Student: The target is an archaeal aminoacyl-tRNA deacylase, and its site sets positive charges beside nonpolar side chains and exposed backbone. How can one minibinder satisfy all three?

Target: MEKTNPMRHLDRLKIPYEAIYYDGQGLNGMEIAEANGQDPNRVFKSLMTMGKEKCYYCFLVPVSGELDLKKAAASVGEKSVSMLKSDQLLPLMGYVHGGCSPLCTKRPVTVVIDESAKKEDYMYFSAGKVGCQLKVKVEDLPKMMEFRFADIRRPESVQ

Starting binder: SGEPLTLEELRETASRMIREALRERGVPEEDIEEAAEDMADNAENMVYVGRKYGMTRAEFEELIEEFFRF

This is the structural model for those sequences.
């Protein structure tokens, strides 16, 4: 219905995007990508974490993979990072589980995007509410937010 | 107060408490509606959580108070 704050952010910056709406209830990221006909390597989940007190980090990894917490901590110079609990997301980040965006968080976050995104010309991530994604050009990421690329994805089993 | 709020009650409560919190933070009355519009996404996410967990009025008001505490 209405534009989300991440959408308004991109509009103000004149960055092109496509809004994609879907029924996200009861589906995980892989199931959503499959239902929407999306390449799961281009669909990124935004994982909100905390390090030392009051330092928050948003890690983006493809829905086809999982965040490696040791690599994630190393990428930001922390000894460890831990996932924010569901009851912490709204008061700290302004988002809900399944609707977290790296854009427009309530408290500042450091954003790290899994380096696999570098291989893609476009990607998807949440628009800040359940059932809504943004499709954006990967080359436009530096225009919309401060971030870095790093290897933060758990390796796949070789067997 | 042991029954879950309806969707309409959740929306009304979030709308009211956001405006109250903005006033407590010193937002001039003439700017309240604009500031509340900037928080429409937060309000929607509050309502989403309240509905998902079947929150009572006391639980939902505490959720919103916690939002403004941090």

Tutor: It approaches mainly with its second and third helices. All structures and binding effects here come from computation rather than measurement.

Student: If we put aspartate in place of the binder's Glu44, does it hold the target any differently?

Tutor: Yes, it is predicted to hold better, and becomes the running best. This second-helix position keeps its salt bridge to target Lys129, and binder Asp41 gains one too. The shorter side chain may let both acids share that lysine, outweighing the like charge of nearby target Glu2.

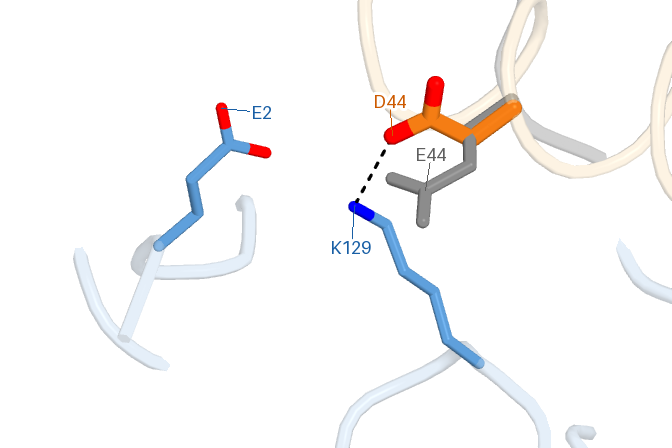
Aspartate in place of Glu44 near target Glu2 and Lys129, with the old side chain gray, the new orange and target residues blue. The close-ups each come from a single predicted structure, whose polar contacts are dashed; the text counts only contacts that most of the models share.

Student: Could glutamine in place of Asp41, isoleucine in place of both Asn42 and Met46, and methionine in place of Phe67 cost some grip?

Tutor: Yes, the predicted grip loosens greatly, and no reliable binding arrangement emerges. Glutamine removes the charge paired with target Lys129, and isoleucine cannot make Asn42's hydrogen bond to the backbone of target Gly94. Either could matter, but no mutation is isolated.

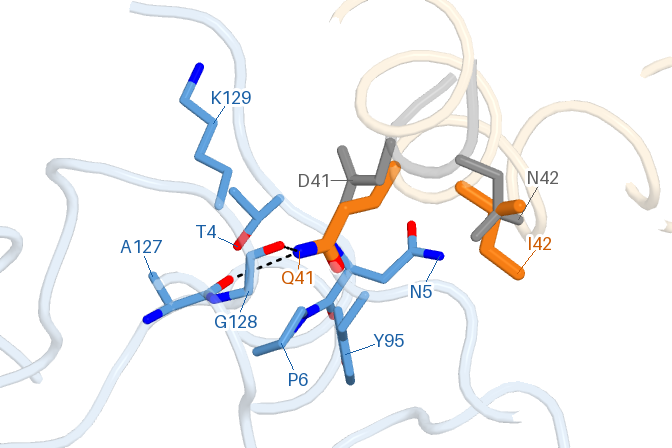
Glutamine in place of Asp41 and isoleucine in place of Asn42, with target Asn5 and Lys129.

Student: Might you tell me whether phenylalanine in place of Asn42 makes a weaker binder?

Tutor: Not weaker; stronger, in fact, by prediction, so it joins the running best. This second-helix position trades its hydrogen bond for a ring lying against target Gly94 and Lys106. Covering that surface probably repays the lost bond.

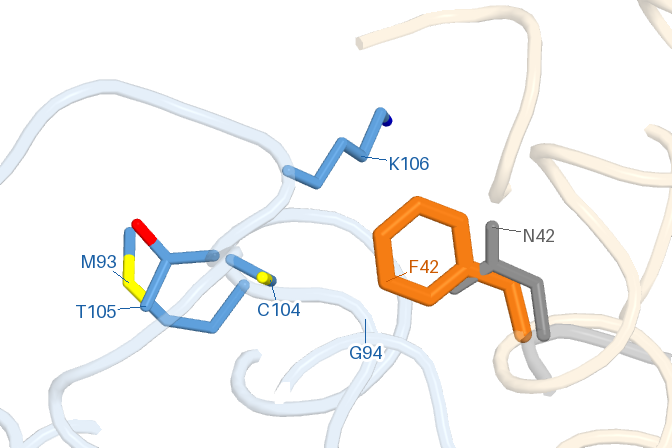
Phenylalanine in place of Asn42, with target Gly94 and Lys106.

Student: Which direction does affinity move with alanine in place of Glu66?

Tutor: Nowhere much; predicted affinity stays put, as does the running best. On the third helix, glutamate rests against target Pro91, while alanine only grazes it, suggesting that the long acidic side chain adds little.

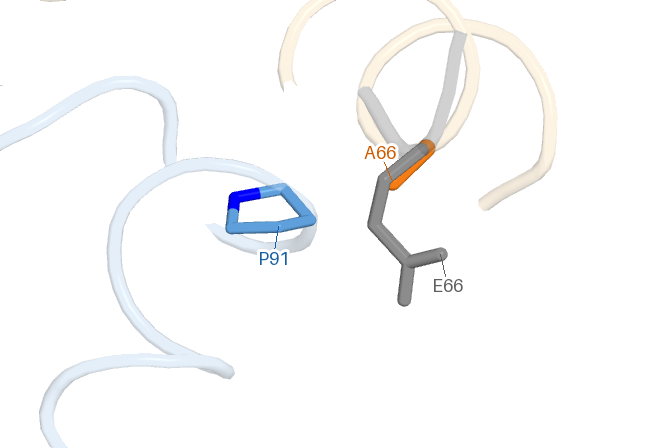
Alanine in place of Glu66, with target Pro91.

Student: Does the hold change with aspartate in place of Glu37, proline in place of both Asp44 and Asn45, and alanine in place of Leu63?

Tutor: Yes, the modelled hold is far weaker, with no trustworthy placement. In the running best, Asn45 hydrogen-bonds to the backbone of target Gly94 and Gly128, Asp44 pairs with target Lys129, and Leu63 meets target Leu90. Those side chains are gone, and consecutive prolines probably disrupt the second helix too.

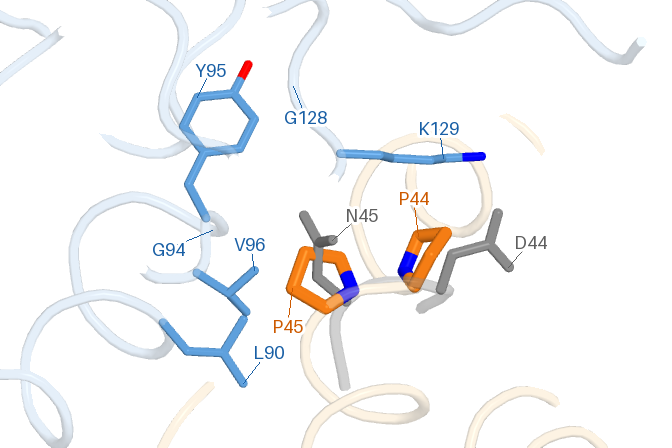
Proline in place of Asp44 and Asn45, overlaid on the earlier pose, with target Gly94, Gly128 and Lys129.

Student: Could glutamate in place of Asp41, isoleucine in place of Tyr48, lysine in place of Glu66 and tyrosine in place of Phe70 loosen the grip?

Tutor: Yes, the computed grip loosens sharply. Binder positions 41 and 44 both lose their salt bridges to target Lys129. Tyr48 covers target Val96 and Val130, whereas isoleucine just brushes the former. Positions 66 and 70 keep their contacts, so the second helix looks the likelier source of trouble.

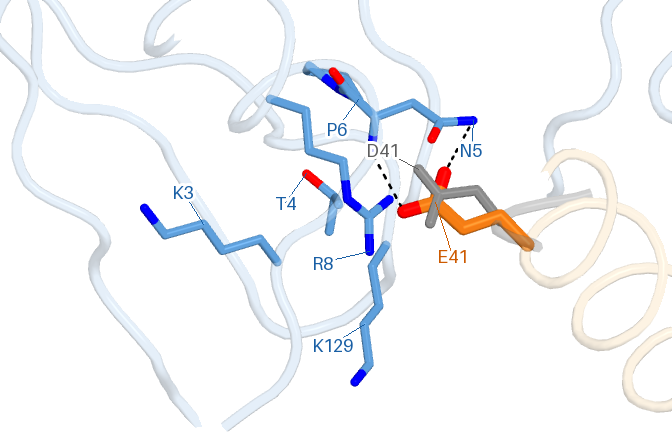
Glutamate in place of Asp41, with target Thr4, Asn5 and Lys129.

Student: Is the binder weaker with asparagine in place of Asp44, leucine in place of both Met46 and Phe70, and phenylalanine in place of Glu66?

Tutor: Yes, it is predicted to be far weaker. Asn44 makes no lasting contact, Asp41 also lets go of target Lys129, and Leu63 leaves target Leu90. The new nonpolar side chains all touch the target, but apparently cannot make up for those losses.

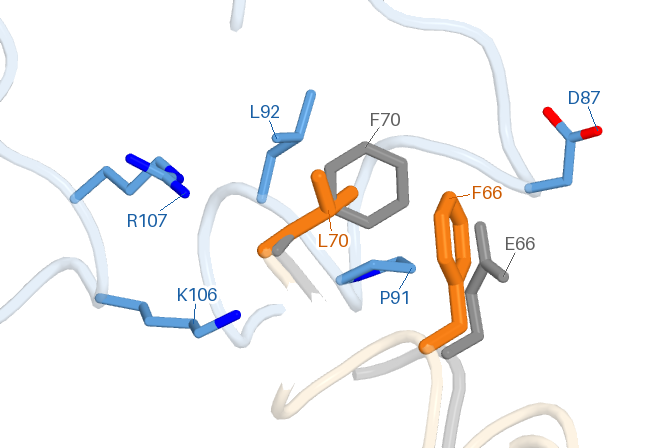
Leucine in place of Phe70 and phenylalanine in place of Glu66, with target Pro91, Leu92 and Arg107.

Student: Which way does affinity go with asparagine in place of Asp31, aspartate in place of both Phe42 and Phe70, and alanine in place of Glu66?

Tutor: Downward, in the prediction. Position 42 loses target Lys106 and scarcely reaches target Gly94. Position 70, at the binder's tail, gives up target Pro91 and Leu92 and its backbone hydrogen bond to target Arg107. Position 31 makes no stable contact either way. Nearby positive charges seem insufficient to make acids useful here.

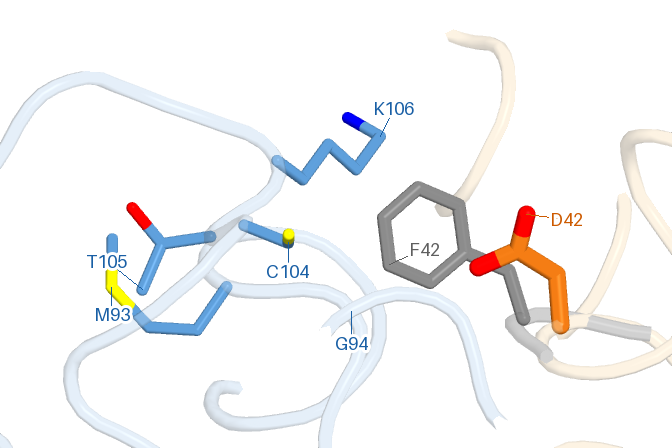
Aspartate in place of Phe42, with target Gly94 and Lys106.

Student: If we put only glutamate in place of Asp41, does the binder hold any differently?

Tutor: Yes, it loses much of its predicted hold. Glutamate keeps the hydrogen bond to the backbone of target Asn5 and still touches target Lys129, but loses the salt bridge and the close fit against target Thr4 and Asn5. The charge is identical, so the extra methylene probably misplaces the carboxylate.

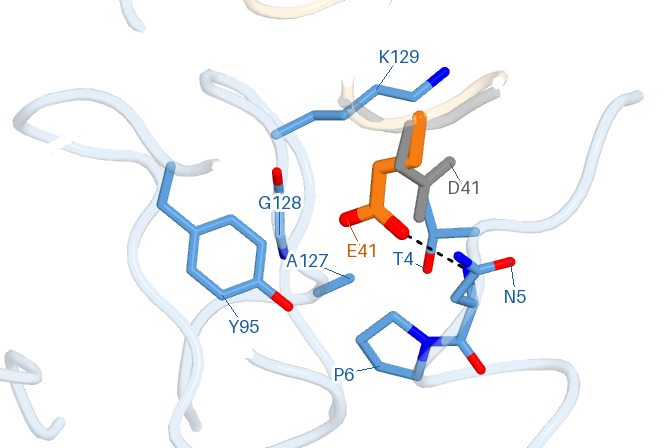
Glutamate in place of Asp41, with target Thr4, Asn5 and Lys129.

Student: Could phenylalanine in place of Met46, methionine in place of Leu63, glycine in place of Glu66 and arginine in place of Phe67 cost some grip?

Tutor: Yes, the expected grip is far looser, and the binder's placement becomes uncertain. Leu63 and Phe67 normally lie against target Leu90. Arginine brings positive charge toward target Lys106, and glycine tends to destabilize helices, though their separate effects are unknown.

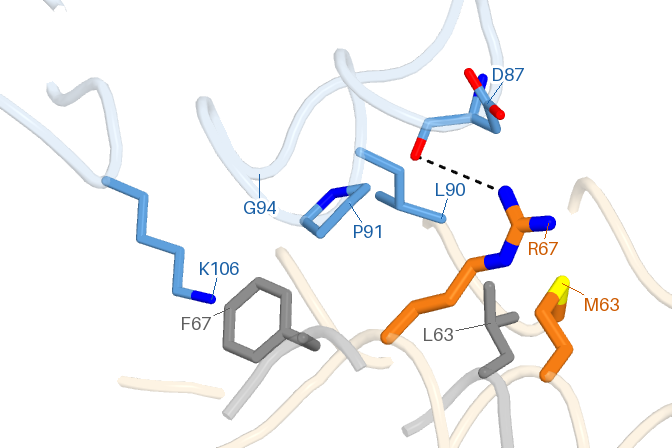
Arginine in place of Phe67 and methionine in place of Leu63, with target Leu90 and Lys106.

Student: I wonder whether proline in place of Asp41, leucine in place of Glu66, glutamine in place of Phe67 and tyrosine in place of Phe70 weaken binding.

Tutor: Yes, this design is modelled as a much weaker binder, and it sits differently. Position 41 leaves target Asn5 and Lys129 for target Asp87, while Tyr70 moves onto target Asn5, Gly94 and Lys106. These new contacts probably reflect the overall shift more than any local fit.

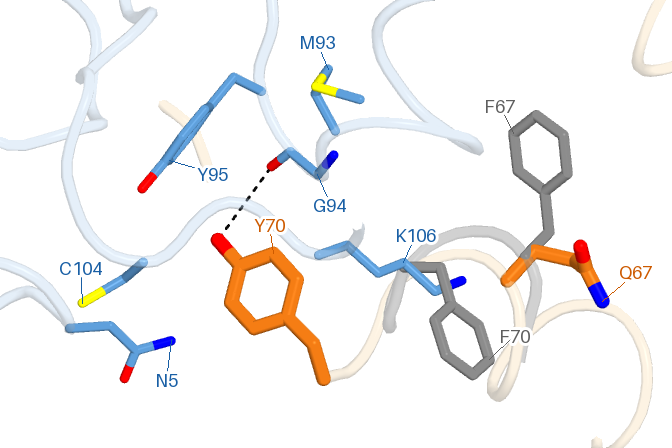
Tyrosine in place of Phe70 and glutamine in place of Phe67, with the old binder overlaid on the new pose beside target Asn5, Gly94 and Lys106.

Student: Where does affinity move with tyrosine in place of Glu37, alanine in place of both Val49 and Glu66, and asparagine in place of Phe70?

Tutor: Upward, by prediction, and all four enter the running best. Glu37 only skims target Asn5, whereas Tyr37 lies against target Arg8, and aromatic rings often suit arginine. Ala49 eases away from target Leu90, while Ala66 and now Leu63 meet target Pro91. Asn70 retains target Leu92 and the backbone hydrogen bond to target Arg107. No single mutation can take the credit.

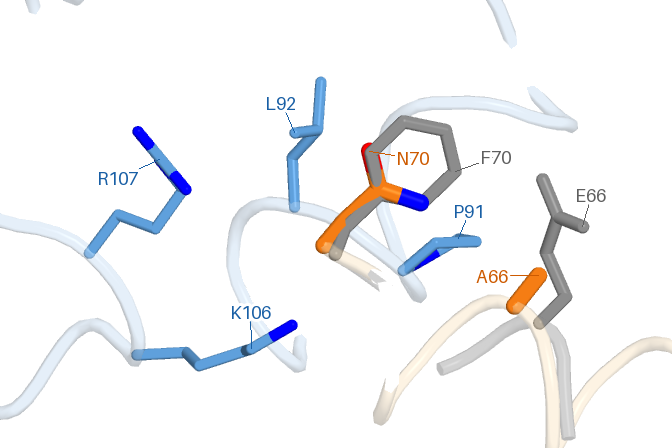
Asparagine in place of Phe70 and alanine in place of Glu66, with target Pro91, Leu92 and Arg107.

Student: Does the hold differ with just aspartate in place of Phe42?

Tutor: Yes, it is predicted to lose hold. The ring's contact with target Gly94 and Lys106 dwindles to a faint touch on the glycine. Tyr37 also loses target Arg8, and binder Asp38 its backbone hydrogen bond to target Asn5, so the ring may help seat the whole helix.

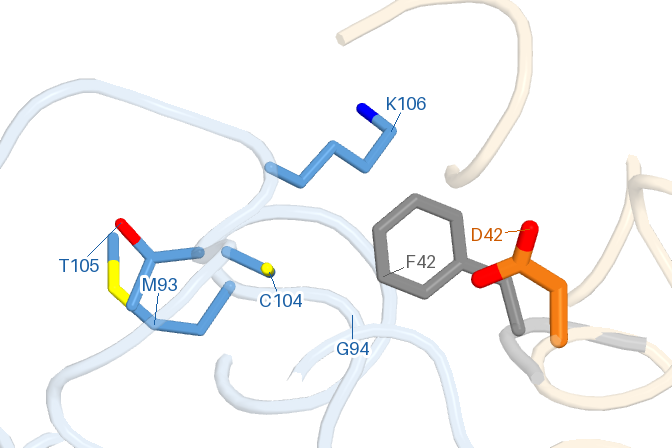
Aspartate in place of Phe42, with target Gly94 and Lys106.

Student: Could glutamine in place of Phe67 alone cost some grip?

Tutor: Yes, the computed grip falls steeply, leaving no convincing bound arrangement. In the running best, Phe67 nestles against target Pro91 and Lys106, and its backbone hydrogen-bonds to that lysine. Glutamine offers the same backbone, so the large nonpolar ring is probably what matters.

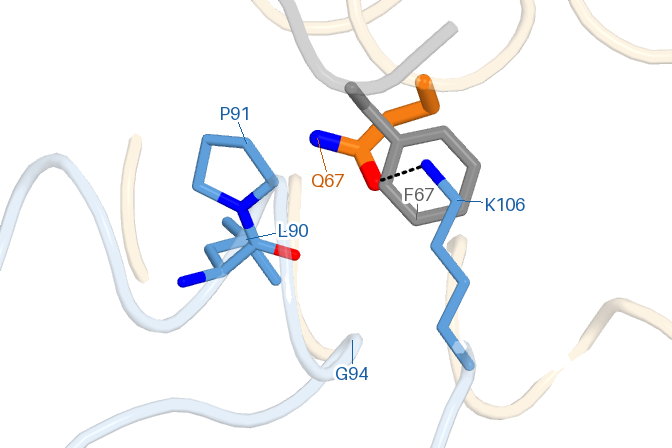
Glutamine in place of Phe67, with target Leu90, Pro91 and Lys106.

Student: Do tryptophan in place of Tyr37, tyrosine in place of both Asp41 and Phe42, and threonine in place of Ala49 make a weaker binder?

Tutor: Yes, far weaker, as modelled. Tyr41 lacks the bonds to target Asn5 and Lys129, Tyr42 loses target Lys106, and Trp37 hardly reaches target Arg8, while Thr49's contacts change little. Losing Asp41 is a plausible cause, though it is not isolated here.

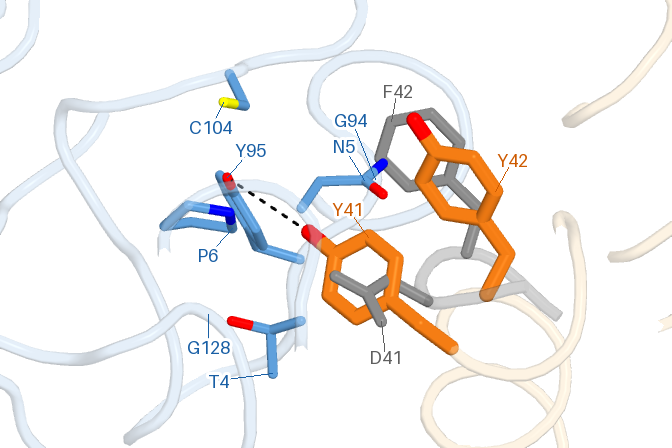
Tyrosine in place of Asp41 and Phe42, with target Thr4, Asn5 and Gly94.

Student: Which direction does affinity take with glutamine in place of Asp41, glycine in place of Met46, and tryptophan in place of both Ala66 and Phe67?

Tutor: Steeply downward in the prediction, with no dependable pose to inspect. The design gives up Asp41's charge beside target Lys129 and Met46's side chain against target Leu90, and two tryptophans may crowd target Pro91.

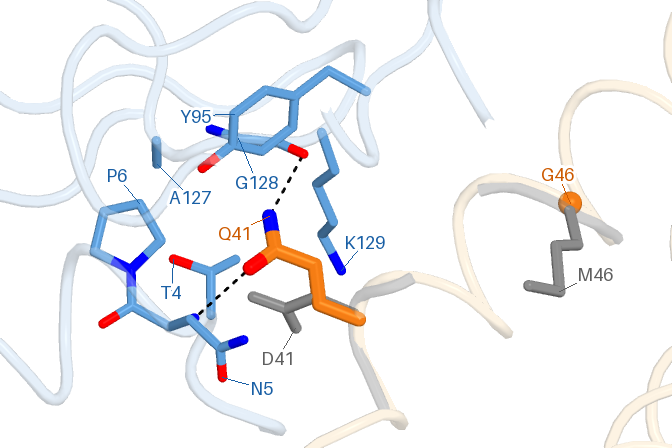
Glutamine in place of Asp41 and glycine in place of Met46, with target Asn5 and Lys129.

Student: Which design is best overall?

Tutor: The one carrying Tyr37, Phe42, Asp44, Ala49, Ala66 and Asn70. It is predicted to bind far better than the start, with a confidently modelled interface.

Its sequence: SGEPLTLEELRETASRMIREALRERGVPEEDIEEAAYDMADFADNMVYAGRKYGMTRAEFEELIEAFFRN

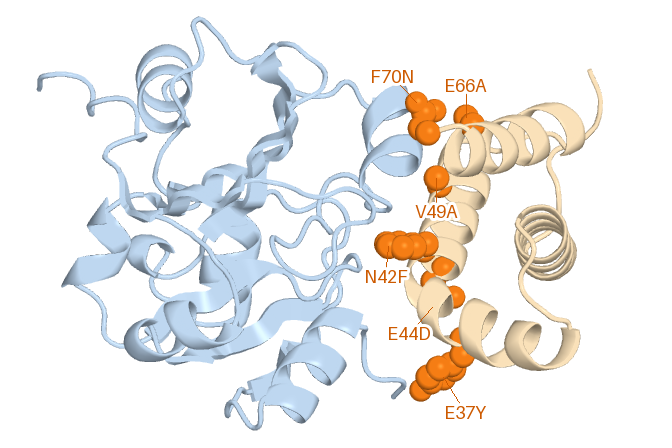
The final complex, with the target pale blue, the binder pale orange and side chains that differ from the start as orange spheres.

Student: What does this target want from a binder?

Tutor: The predictions favor short acids at binder positions 41 and 44, sharing target Lys129, and phenylalanines at 42 and 67, against target Lys106. Single mutations support all four choices.

The favored design also keeps Asn45 bonded to the target's backbone, Tyr48 over target Val96 and Val130, and nonpolar Met46 and Leu63 against target Leu90, and it adds Tyr37 beside target Arg8. These positions change only in groups, so their individual worth is less certain. Alanine is tolerated at 66, and alanine at 49 and asparagine at 70 work at least in combination.

The predictions argue against lengthening Asp41, putting an acid at 42 or trading Phe67 for a polar side chain, and, more tentatively, against neutralizing Asp44 or placing proline in the second helix.